# A helical minibinder against a Campylobacter WG repeat protein

The surface covered by this binder was built mostly from beta strands. Tryptophans, tyrosines and valines lay exposed across it, with charged side chains and a few loop residues among them. It belonged to our target, a WG repeat-containing protein from Campylobacter, of which the sequence here may be a single domain.

Target sequence: MNPEIIKLGDFKEGLIIIRMGNNYGFMNENDEIVIEPIYEEVLEFSENLAGFKLNGRWGFIDKNGNRLVEAKYDVVSNFNRGLSRVVLNNKCGLINTNDKVVAKLIYDWIDDFSEGFAIIILNEKYGFIDENGNQLVDPKFDYASSFNNGLAEVKLNGEYGLLDRNGNFYSRT

The binder was an 80-residue miniprotein that met this surface with two helices.

Starting sequence: MTLDELKEEVLNTAFRVYKKIHDKEAEGKLSADDFEEVFFAKESFLDQIKKAKDKDTVKAVLEEILKLDEKMEEKVKELQ

Computed backbone of the complex, before any changes:
Amino acid sequence: MNPEIIKLGDFKEGLIIIRMGNNYGFMNENDEIVIEPIYEEVLEFSENLAGFKLNGRWGFIDKNGNRLVEAKYDVVSNFNRGLSRVVLNNKCGLINTNDKVVAKLIYDWIDDFSEGFAIIILNEKYGFIDENGNQLVDPKFDYASSFNNGLAEVKLNGEYGLLDRNGNFYSRT
Amino acid sequence: MTLDELKEEVLNTAFRVYKKIHDKEAEGKLSADDFEEVFFAKESFLDQIKKAKDKDTVKAVLEEILKLDEKMEEKVKELQ
């Protein structure tokens, strides 16, 4: 008999994470290994791609095990809306599925997109970028919420206000 | 304190803990694996806080953030 294969978590997009020894891969719903367990770690599939770790670095594989992004990042997030949050050299950015930089790797954090914008954090200040990596405003807020119904709650120099999707600030005081 | 005010406080705490730990990893005081744990935990914390409908849920996430912070502080001390 082969070494024990352990299924982990749930099926995502028709594949489930498996572990054999200290190595991770994927199995389909017919109990067939689709991606051989050779990886130090994997993420669940999202948007037809899964993060993998090999030799201490992260990249992305497709459902056939092709490496669309070679292992080079310190850590990656699952793809969402065609973009992945990645960290390299202690800085956060965004890549697309072709490993093209969409948001420069200069941020301390980039949050998930809501209504076409993501919160960015740089030097403890909040701002926003669009899906092309363009800053809506320079990072200057003490706090920002995600956009909801066209507005984000923001705090500027201790003052709460609203920011619209054109970057206009409306003070409440 | 309103739910939204509590969420703001806890989100800010999560970002400060993340930044502190990221800086310590960059300084060689924590391992790359330690940073990865914090990176993925933070994603989960942010999602839970944003979706929370009551203060008790947000407070529970705060406890997990502080436990993670304490765990990483202990690891930093062990390397000194």
């Amino acid at each position: 008999m082969n070494p024990e294969i352990i299924k982990l978590g749930d099926f995502k997009e028709g594949l489930i994470i498996i572990r054999m020894g200290n190595n991770y891969g994927f199995m389909n719903e017919n109990d067939e290994i689709v991606i051989e367990p050779i990886y130090e770690e994997v993420l669940e599939f999202s948007e037809n791609l899964a993060g993998f770790k090999l030799n201490g670095r992260w990249g992305f594989i497709d459902k056939n095990g092709n490496r669309l992004v070679e292992a080079k990042y310190d850590v990656v997030s699952n793809f969402n809306r065609g973009l992945s949050r990645v960290v390299l050299n202690n800085k956060c950015g965004l890549i697309n599925t072709n490993d093209k930089v969409v948001a420069k790797l200069i941020y301390d954090w980039i949050d998930d997109f809501s209504e076409g914008f993501a919160i960015i954090i740089l030097n403890e200040k909040y701002g926003f970028i669009d899906e092309n990596g363009n800053q809506l405003v320079d990072p200057k807020f003490d706090y920002a919420s995600s956009f909801n119904n066209g507005l984000a709650e923001v705090k500027l120099n201790g003052e709460y206000g609203l920011l619209d999707r054109n970057g206009n600030f409306y003070s409440r005081t | 304190m309103t739910l939204d005010e509590l969420k703001e406080e806890v989100l800010n705490t999560a970002f400060r803990v993340y930044k502190k730990i990221h800086d310590k990893e960059a300084e060689g005081k924590l391992s790359a694996d330690d940073f990865e744990e914090v990176f993925f935990a933070k994603e989960s914390f942010l999602d839970q806080i944003k979706k929370a409908k009551d203060k008790d849920t947000v407070k529970a996430v705060l406890e997990e953030i502080l436990k993670l912070d304490e765990k990483m502080e202990e690891k930093v001390k062990e390397l000194q």

Nothing was tested at the bench, so every structure and every effect on binding here is a model's prediction. Each mutant was made from the best design up to that point, which I will call the baseline, and was compared with it. All mutations were in the binder.

## Polar contacts on both helices

We began with asparagine 12 to leucine and glutamate 36 to lysine. Asn12 had hydrogen-bonded to the target's Tyr126, while Glu36 had formed a salt bridge with its Lys53, hydrogen-bonded to Trp58 and rested against Val75. The mutant ranked far worse than the start. The model could not place it with confidence, so there were no new contacts to read. A lysine facing Lys53 may have been repelled, but the two effects could not be separated.

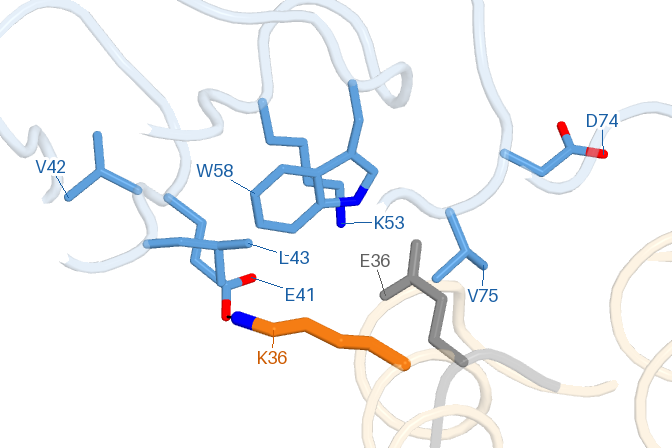
Glutamate 36 to lysine near the target's Lys53, Trp58 and Val75, with the old side chain gray, the new one orange and target residues blue. In every panel, a dashed line is a polar contact in that particular model; a bond that most other predictions lack is treated as absent in the text.

Next, aspartate 33 to threonine came with glutamate 36 to leucine. Both acids had made salt bridges to the target's Lys53. This pair scored far below the baseline, again without a reliable bound structure. Leaving that lysine with neither partner was a plausible cause.

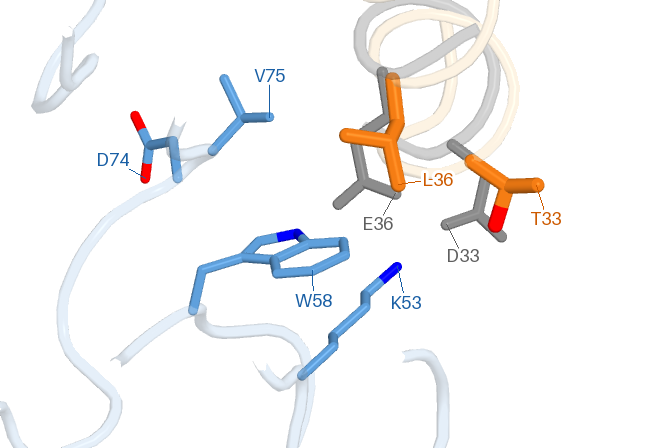
Aspartate 33 to threonine and glutamate 36 to leucine, laid onto the earlier pose beside the target's Lys53 and Trp58.

On the first helix, histidine 22 to valine was paired with glutamate 25 to histidine. His22 had touched and hydrogen-bonded to Asn90 in a target loop, whereas Glu25 had no lasting contact. The mutant ranked better and became the baseline. Val22 still leaned on Asn90 and His25 now supplied the hydrogen bond, although the binder's Lys19 lost touch with the target's Asp108. Dividing the work between two positions may have suited the loop, but neither mutation was tested alone.

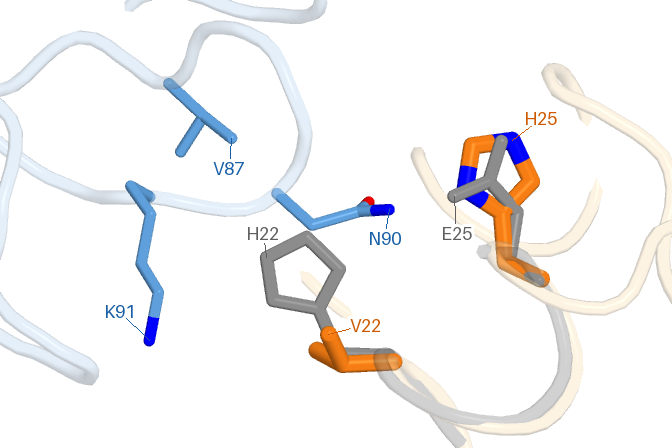
Histidine 22 to valine and glutamate 25 to histidine, with the target's Val87, Asn90 and Lys91.

Then came glutamate 8 to leucine. The glutamate had lain against the target's Tyr143 and Tyr160, with a hydrogen bond to Tyr160 and a salt bridge to Lys155. Leucine scored below the baseline. It kept both tyrosines and reached the target's Ala144, Ser145 and Val154, and neighboring binder residues gained contacts too. Apparently the broader packing did not repay the lost polar bonds.

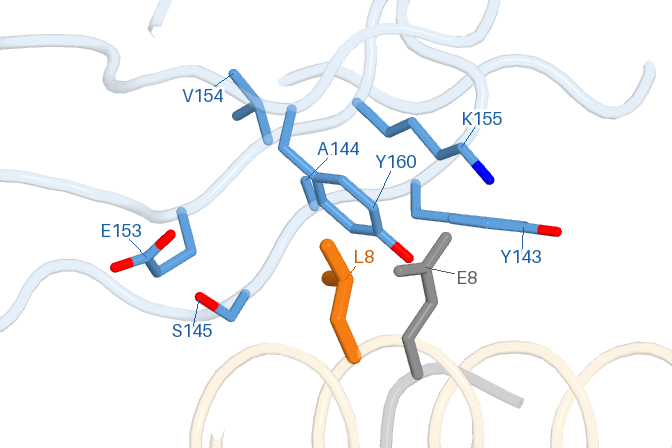
Glutamate 8 to leucine among the target's Tyr143, Val154, Lys155 and Tyr160.

## The central valines and Trp109

One mutant combined phenylalanine 39 to tyrosine with glutamate 43 to glutamine. Phe39 had nestled among the target's Val75, Arg85, Val87 and Trp109. Glu43 had also touched Trp109, with a salt bridge to Arg85 and a hydrogen bond to the target's Ser77. The combination ranked worse. Tyr39 now hydrogen-bonded to Ser77 and Arg85, and Gln43 to Arg85, but the salt bridge was gone. The cost could have come from the missing charge, from burying a hydroxyl, or from both.

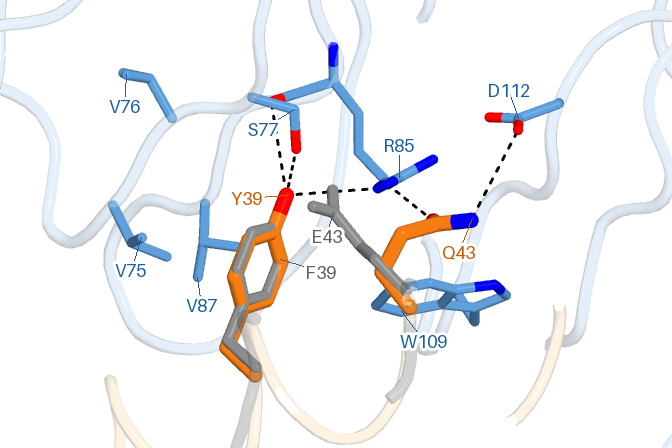
Phenylalanine 39 to tyrosine and glutamate 43 to glutamine, near the target's Ser77, Arg85 and Trp109.

In the same region, tyrosine 18 to serine accompanied phenylalanine 39 to histidine. Both original rings had touched the target's Trp109, and Phe39 had covered the valines as well. The result was far below the baseline, with no trustworthy placement on the target. Smaller, more polar side chains probably took too much from this hydrophobic cluster.

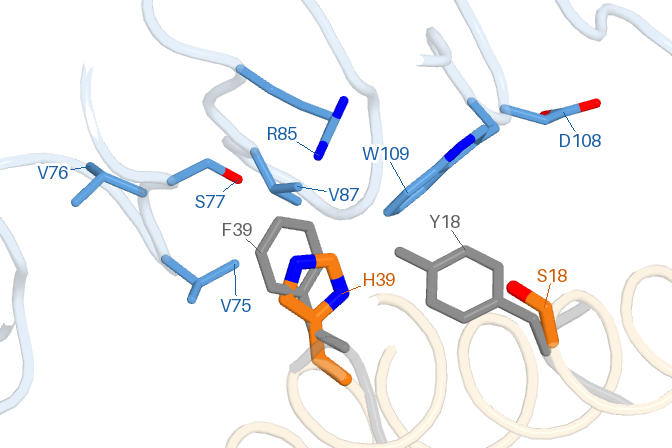
Tyrosine 18 to serine and phenylalanine 39 to histidine, laid onto the earlier pose with the target's Val75, Val87 and Trp109.

## The first helix and its aromatic partners

What about asparagine 12 to isoleucine? The asparagine's contribution had been its hydrogen bond to the target's Tyr126. This mutant scored above the baseline and was carried forward. Ile12 settled against the target's Tyr143, and the binder's Phe15 and Lys19 both gained contact with Asp108 across the interface. Laying hydrocarbon on a ring seemed to be worth more here than a hydrogen bond that water could also provide.

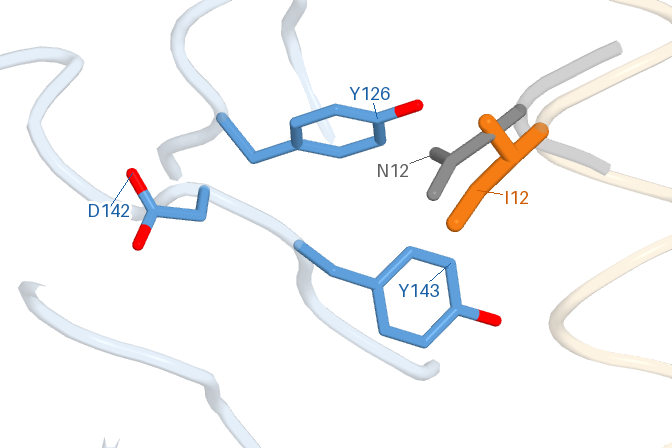
Asparagine 12 to isoleucine beside the target's Tyr126, Asp142 and Tyr143.

Glutamate 8 to lysine reversed a charge. In this baseline, Glu8 had touched the target's Tyr143 and Tyr160 and hydrogen-bonded to the latter. The mutant ranked far worse. Lys8 kept Tyr143 and found a salt bridge with the target's Glu153, but it left Tyr160 altogether, which may have been the costly part.

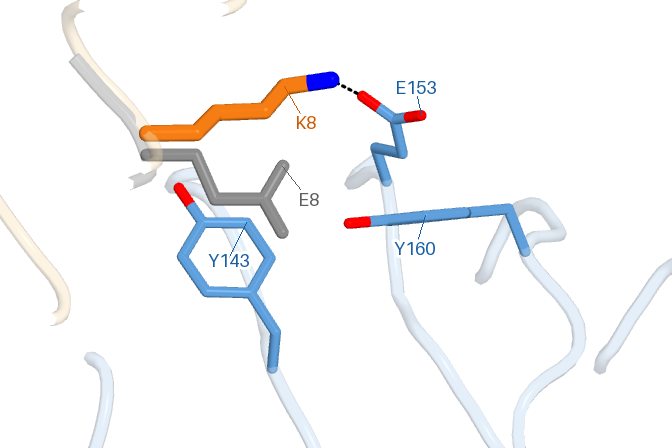
Glutamate 8 to lysine with the target's Tyr143, Glu153 and Tyr160.

Tyrosine 18 to arginine replaced a ring that had rested on the target's Trp109. It scored far below the baseline. The binder was modelled in a different orientation, with Arg18 against the target's Tyr126 and Tyr143. That shift suggested that the tyrosine helped hold the original arrangement, or that arginine fitted it poorly.

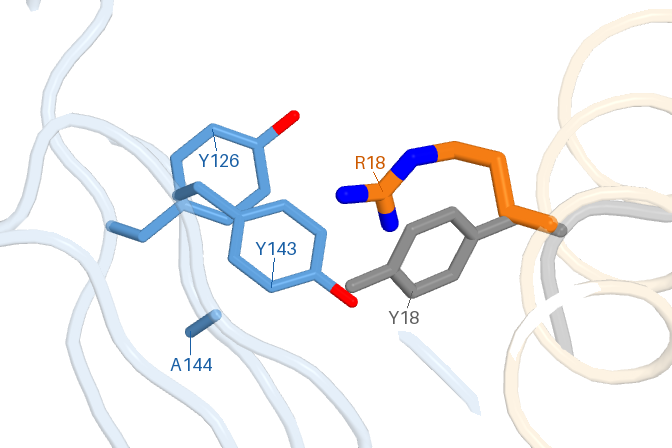
Tyrosine 18 to arginine near the target's Tyr126 and Tyr143, with the old binder laid onto the new pose.

## The second helix over Trp109

The target's Trp109 was also the only partner of the residue changed next, in lysine 42 to tyrosine. This mutant ranked better and took over as the baseline. Tyr42 lay against the same tryptophan, where a broad, flat side chain probably fitted more snugly than a flexible lysine. Elsewhere, the binder's Glu36 now sat near the like charge of the target's Glu41.

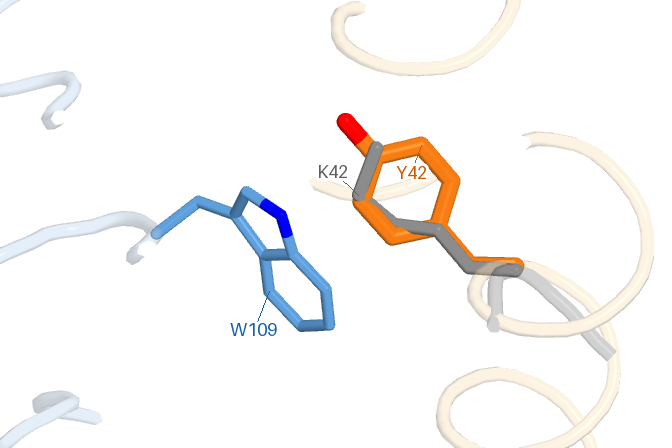
Lysine 42 to tyrosine beside the target's Trp109.

Phenylalanine 39 to leucine was then combined with leucine 46 to tyrosine. Phe39 had spanned the target's Val75, Val87 and Trp109, and Leu46 had touched Trp109 too. Together they scored far below the baseline. Leu39 reached only the valines, and Tyr46 hydrogen-bonded to the target's Asp111. The binder's Lys50 gained a hydrogen bond to the target's Ser145 neighbor, Ser146, while Phe35 on the same helix lost Val75. Withdrawing two side chains from Trp109 was the likeliest explanation.

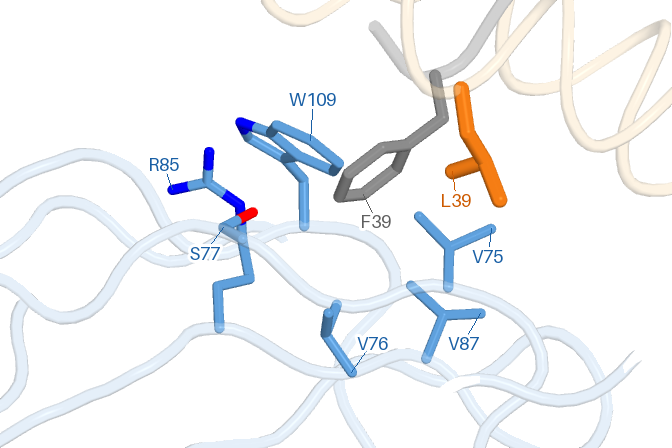
Phenylalanine 39 to leucine among the target's Val75, Val87 and Trp109.

## The Asn90 loop and the Lys53 edge

Valine 22 to asparagine changed a residue that had leaned on the target's Asn90. The mutant ranked about level with the baseline, so valine stayed. Asn22 kept the contact and added hydrogen bonds to Asn90, including through the backbone, while the binder's Phe35 again slipped off the target's Val75. The new bonds may have done little more than replace bonds to water.

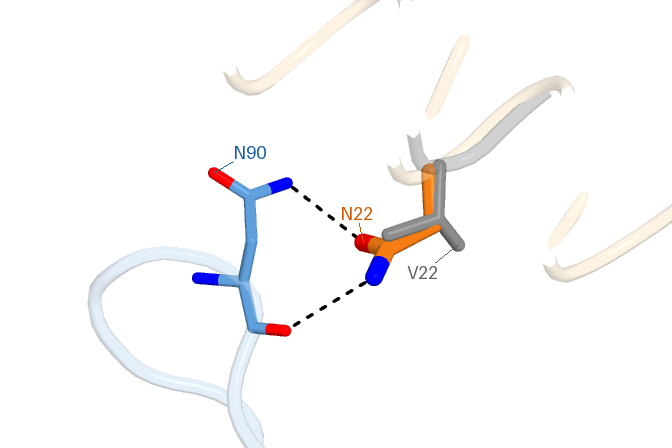
Valine 22 to asparagine next to the target's Asn90.

Arginine 16 to lysine came with glutamate 36 to alanine. Arg16 had only grazed the target's Glu124, whereas Glu36 had engaged its Lys53, Trp58 and Val75. The pair scored about the same as the baseline and was not kept. Lys16 found no regular partner, and Ala36 just brushed Trp58 and Val75. Perhaps relief from the target's Glu41 offset the lost bonds, particularly with the binder's Asp33 still available to Lys53.

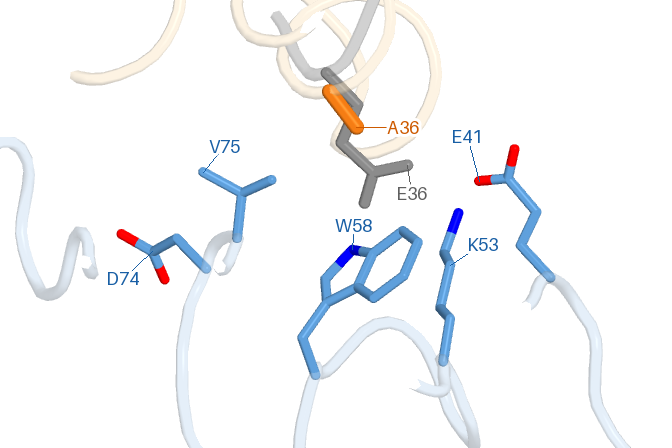
Glutamate 36 to alanine with the target's Glu41, Lys53, Trp58 and Val75.

## The binder's tyrosines beside Trp109

Tyrosine 42 to arginine exchanged a ring on the target's Trp109 for a charged group. The ranking was essentially unchanged, and tyrosine remained. Arg42 also lay on the tryptophan. Its flat guanidinium group can stack on aromatic rings, which might explain why it matched tyrosine when lysine had not.

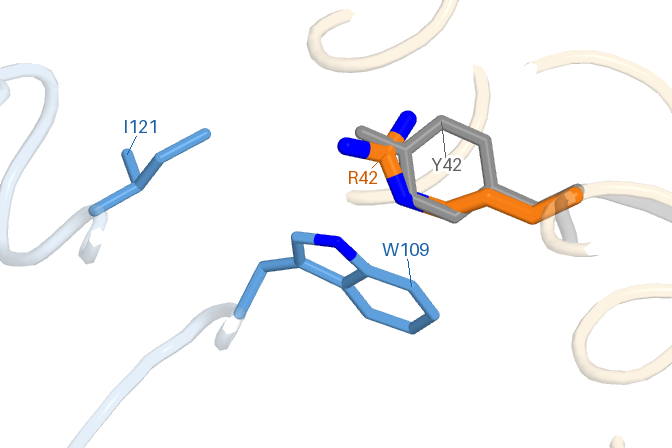
Tyrosine 42 to arginine beside the target's Trp109.

On the other helix, tyrosine 18 to alanine shortened another partner of that tryptophan. This mutant ranked worse. Ala18 made no consistent contact, and the binder's Phe15 also came away from Trp109. Along the second helix, Phe39 gained the target's Val76 and Glu36 lost its Val75. Taken with the arginine at this position, the result suggested that Tyr18 supported the packing around it.

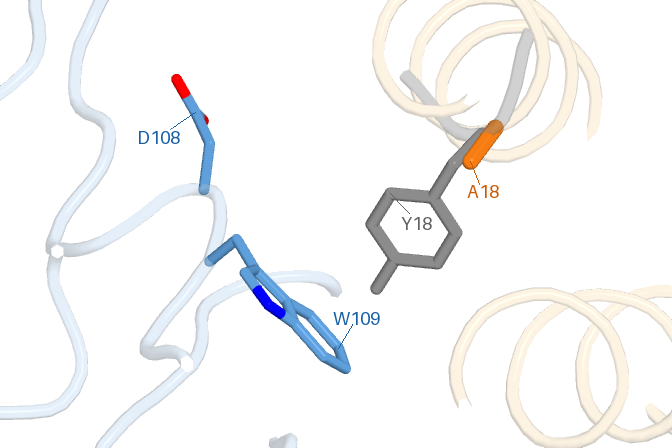
Tyrosine 18 to alanine near the target's Asp108 and Trp109.

## The two ends of the interface

Aspartate 4 to glutamate was tried with isoleucine 12 to lysine. Asp4 had no stable partner, and Ile12 had rested on the target's Tyr143. The mutant scored on a par with the baseline, which stayed in place. Glu4 remained unengaged, while Lys12 kept the Tyr143 contact despite lying near the target's positive Lys155. Lysine's hydrocarbon stem probably stood in for isoleucine.

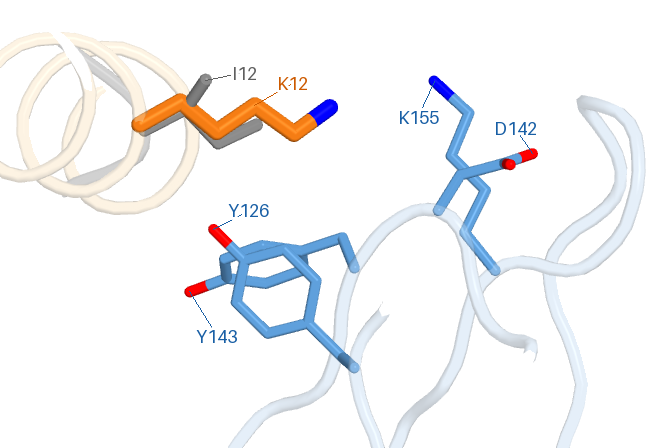
Isoleucine 12 to lysine with the target's Tyr126, Tyr143 and Lys155.

At the opposite end, glutamate 36 to asparagine altered the residue that had bonded to the target's Lys53 and Trp58 while sitting close to its Glu41. It ranked about the same and was not adopted. Asn36 hydrogen-bonded to Lys53, Trp58 and the backbone of the target's Asp74, and still touched Val75. A negative charge at this position therefore seemed dispensable, at least with the binder's Asp33 present.

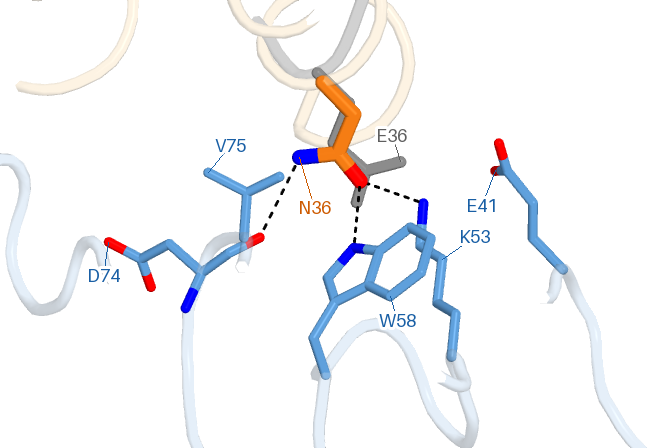
Glutamate 36 to asparagine among the target's Lys53, Trp58, Asp74 and Val75.

Glutamate 8 to lysine then returned, alongside phenylalanine 15 to methionine. Glu8 had contacted the target's Tyr143 and Tyr160, and Phe15 its Asp108, Trp109 and Ile121. This mutant scored roughly even with the baseline and did not replace it. Lys8 again paired with the target's Glu153, but this time stayed against both tyrosines. Met15 lay on the target's Ile121, Glu124 and Tyr126, and among other shifts the binder's Lys19 gained a salt bridge to Asp108. Methionine evidently compensated for the lysine, perhaps by letting the helix keep hold of Tyr160, though the contacts did not settle the mechanism.

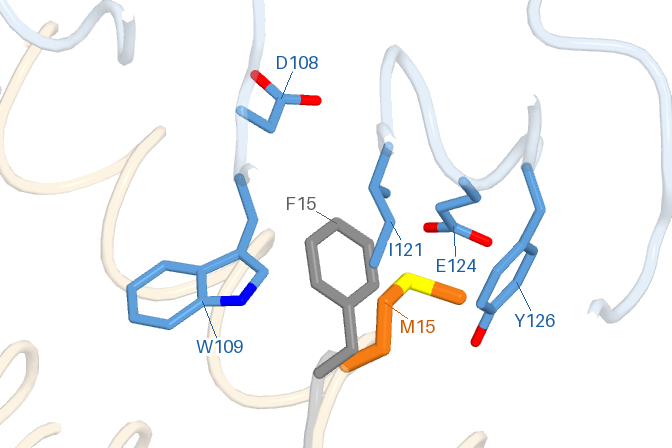
Phenylalanine 15 to methionine near the target's Trp109, Ile121, Glu124 and Tyr126.

## The whole interface

The best design overall carried histidine 22 to valine, glutamate 25 to histidine, asparagine 12 to isoleucine and lysine 42 to tyrosine. It ranked far better than the start, and its interface was predicted with confidence.

Final sequence: MTLDELKEEVLITAFRVYKKIVDKHAEGKLSADDFEEVFFAYESFLDQIKKAKDKDTVKAVLEEILKLDEKMEEKVKELQ

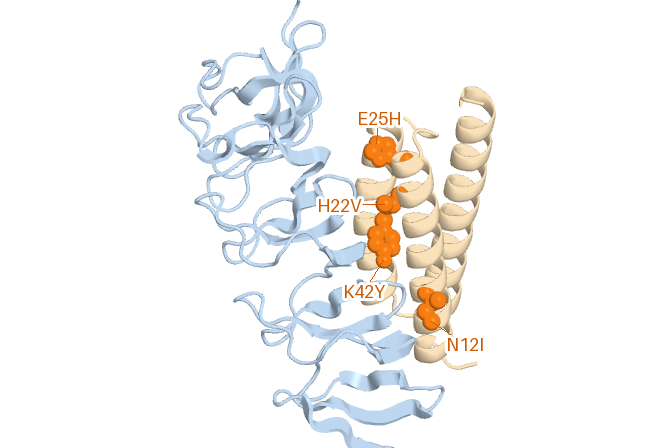
The final complex, with the target pale blue, the binder pale orange and the side chains that differ from the start as orange spheres.

So what did this target want? Above all, the predictions favored surrounding its Trp109 and covering the nearby valines. The binder did that with Phe15, Tyr18, Phe39 and Leu46, plus a flat side chain, tyrosine or arginine, at position 42. Its Phe35 and Phe40 extended the hydrophobic cover but were never varied, and its Glu43 supplied an acid for the target's Arg85.

Toward the edges, the predictions favored glutamate at binder position 8, bonded to the target's Tyr160, and a side chain with enough hydrocarbon at position 12 to lie on Tyr143. Valine or asparagine at 22, with histidine at 25, suited the Asn90 loop. Position 36 accepted glutamate, asparagine or alanine while Asp33 remained to face the target's Lys53.

The changes to avoid, by these predictions, were shrinking or charging Tyr18 and replacing Glu8 with leucine or lysine on its own. Paired mutations also cautioned, less directly, against replacing Phe39, facing Lys53 with a lysine or removing both of its acidic partners. Extra contacts alone were a poor guide to predicted binding, since several mutants gained them and ranked no better.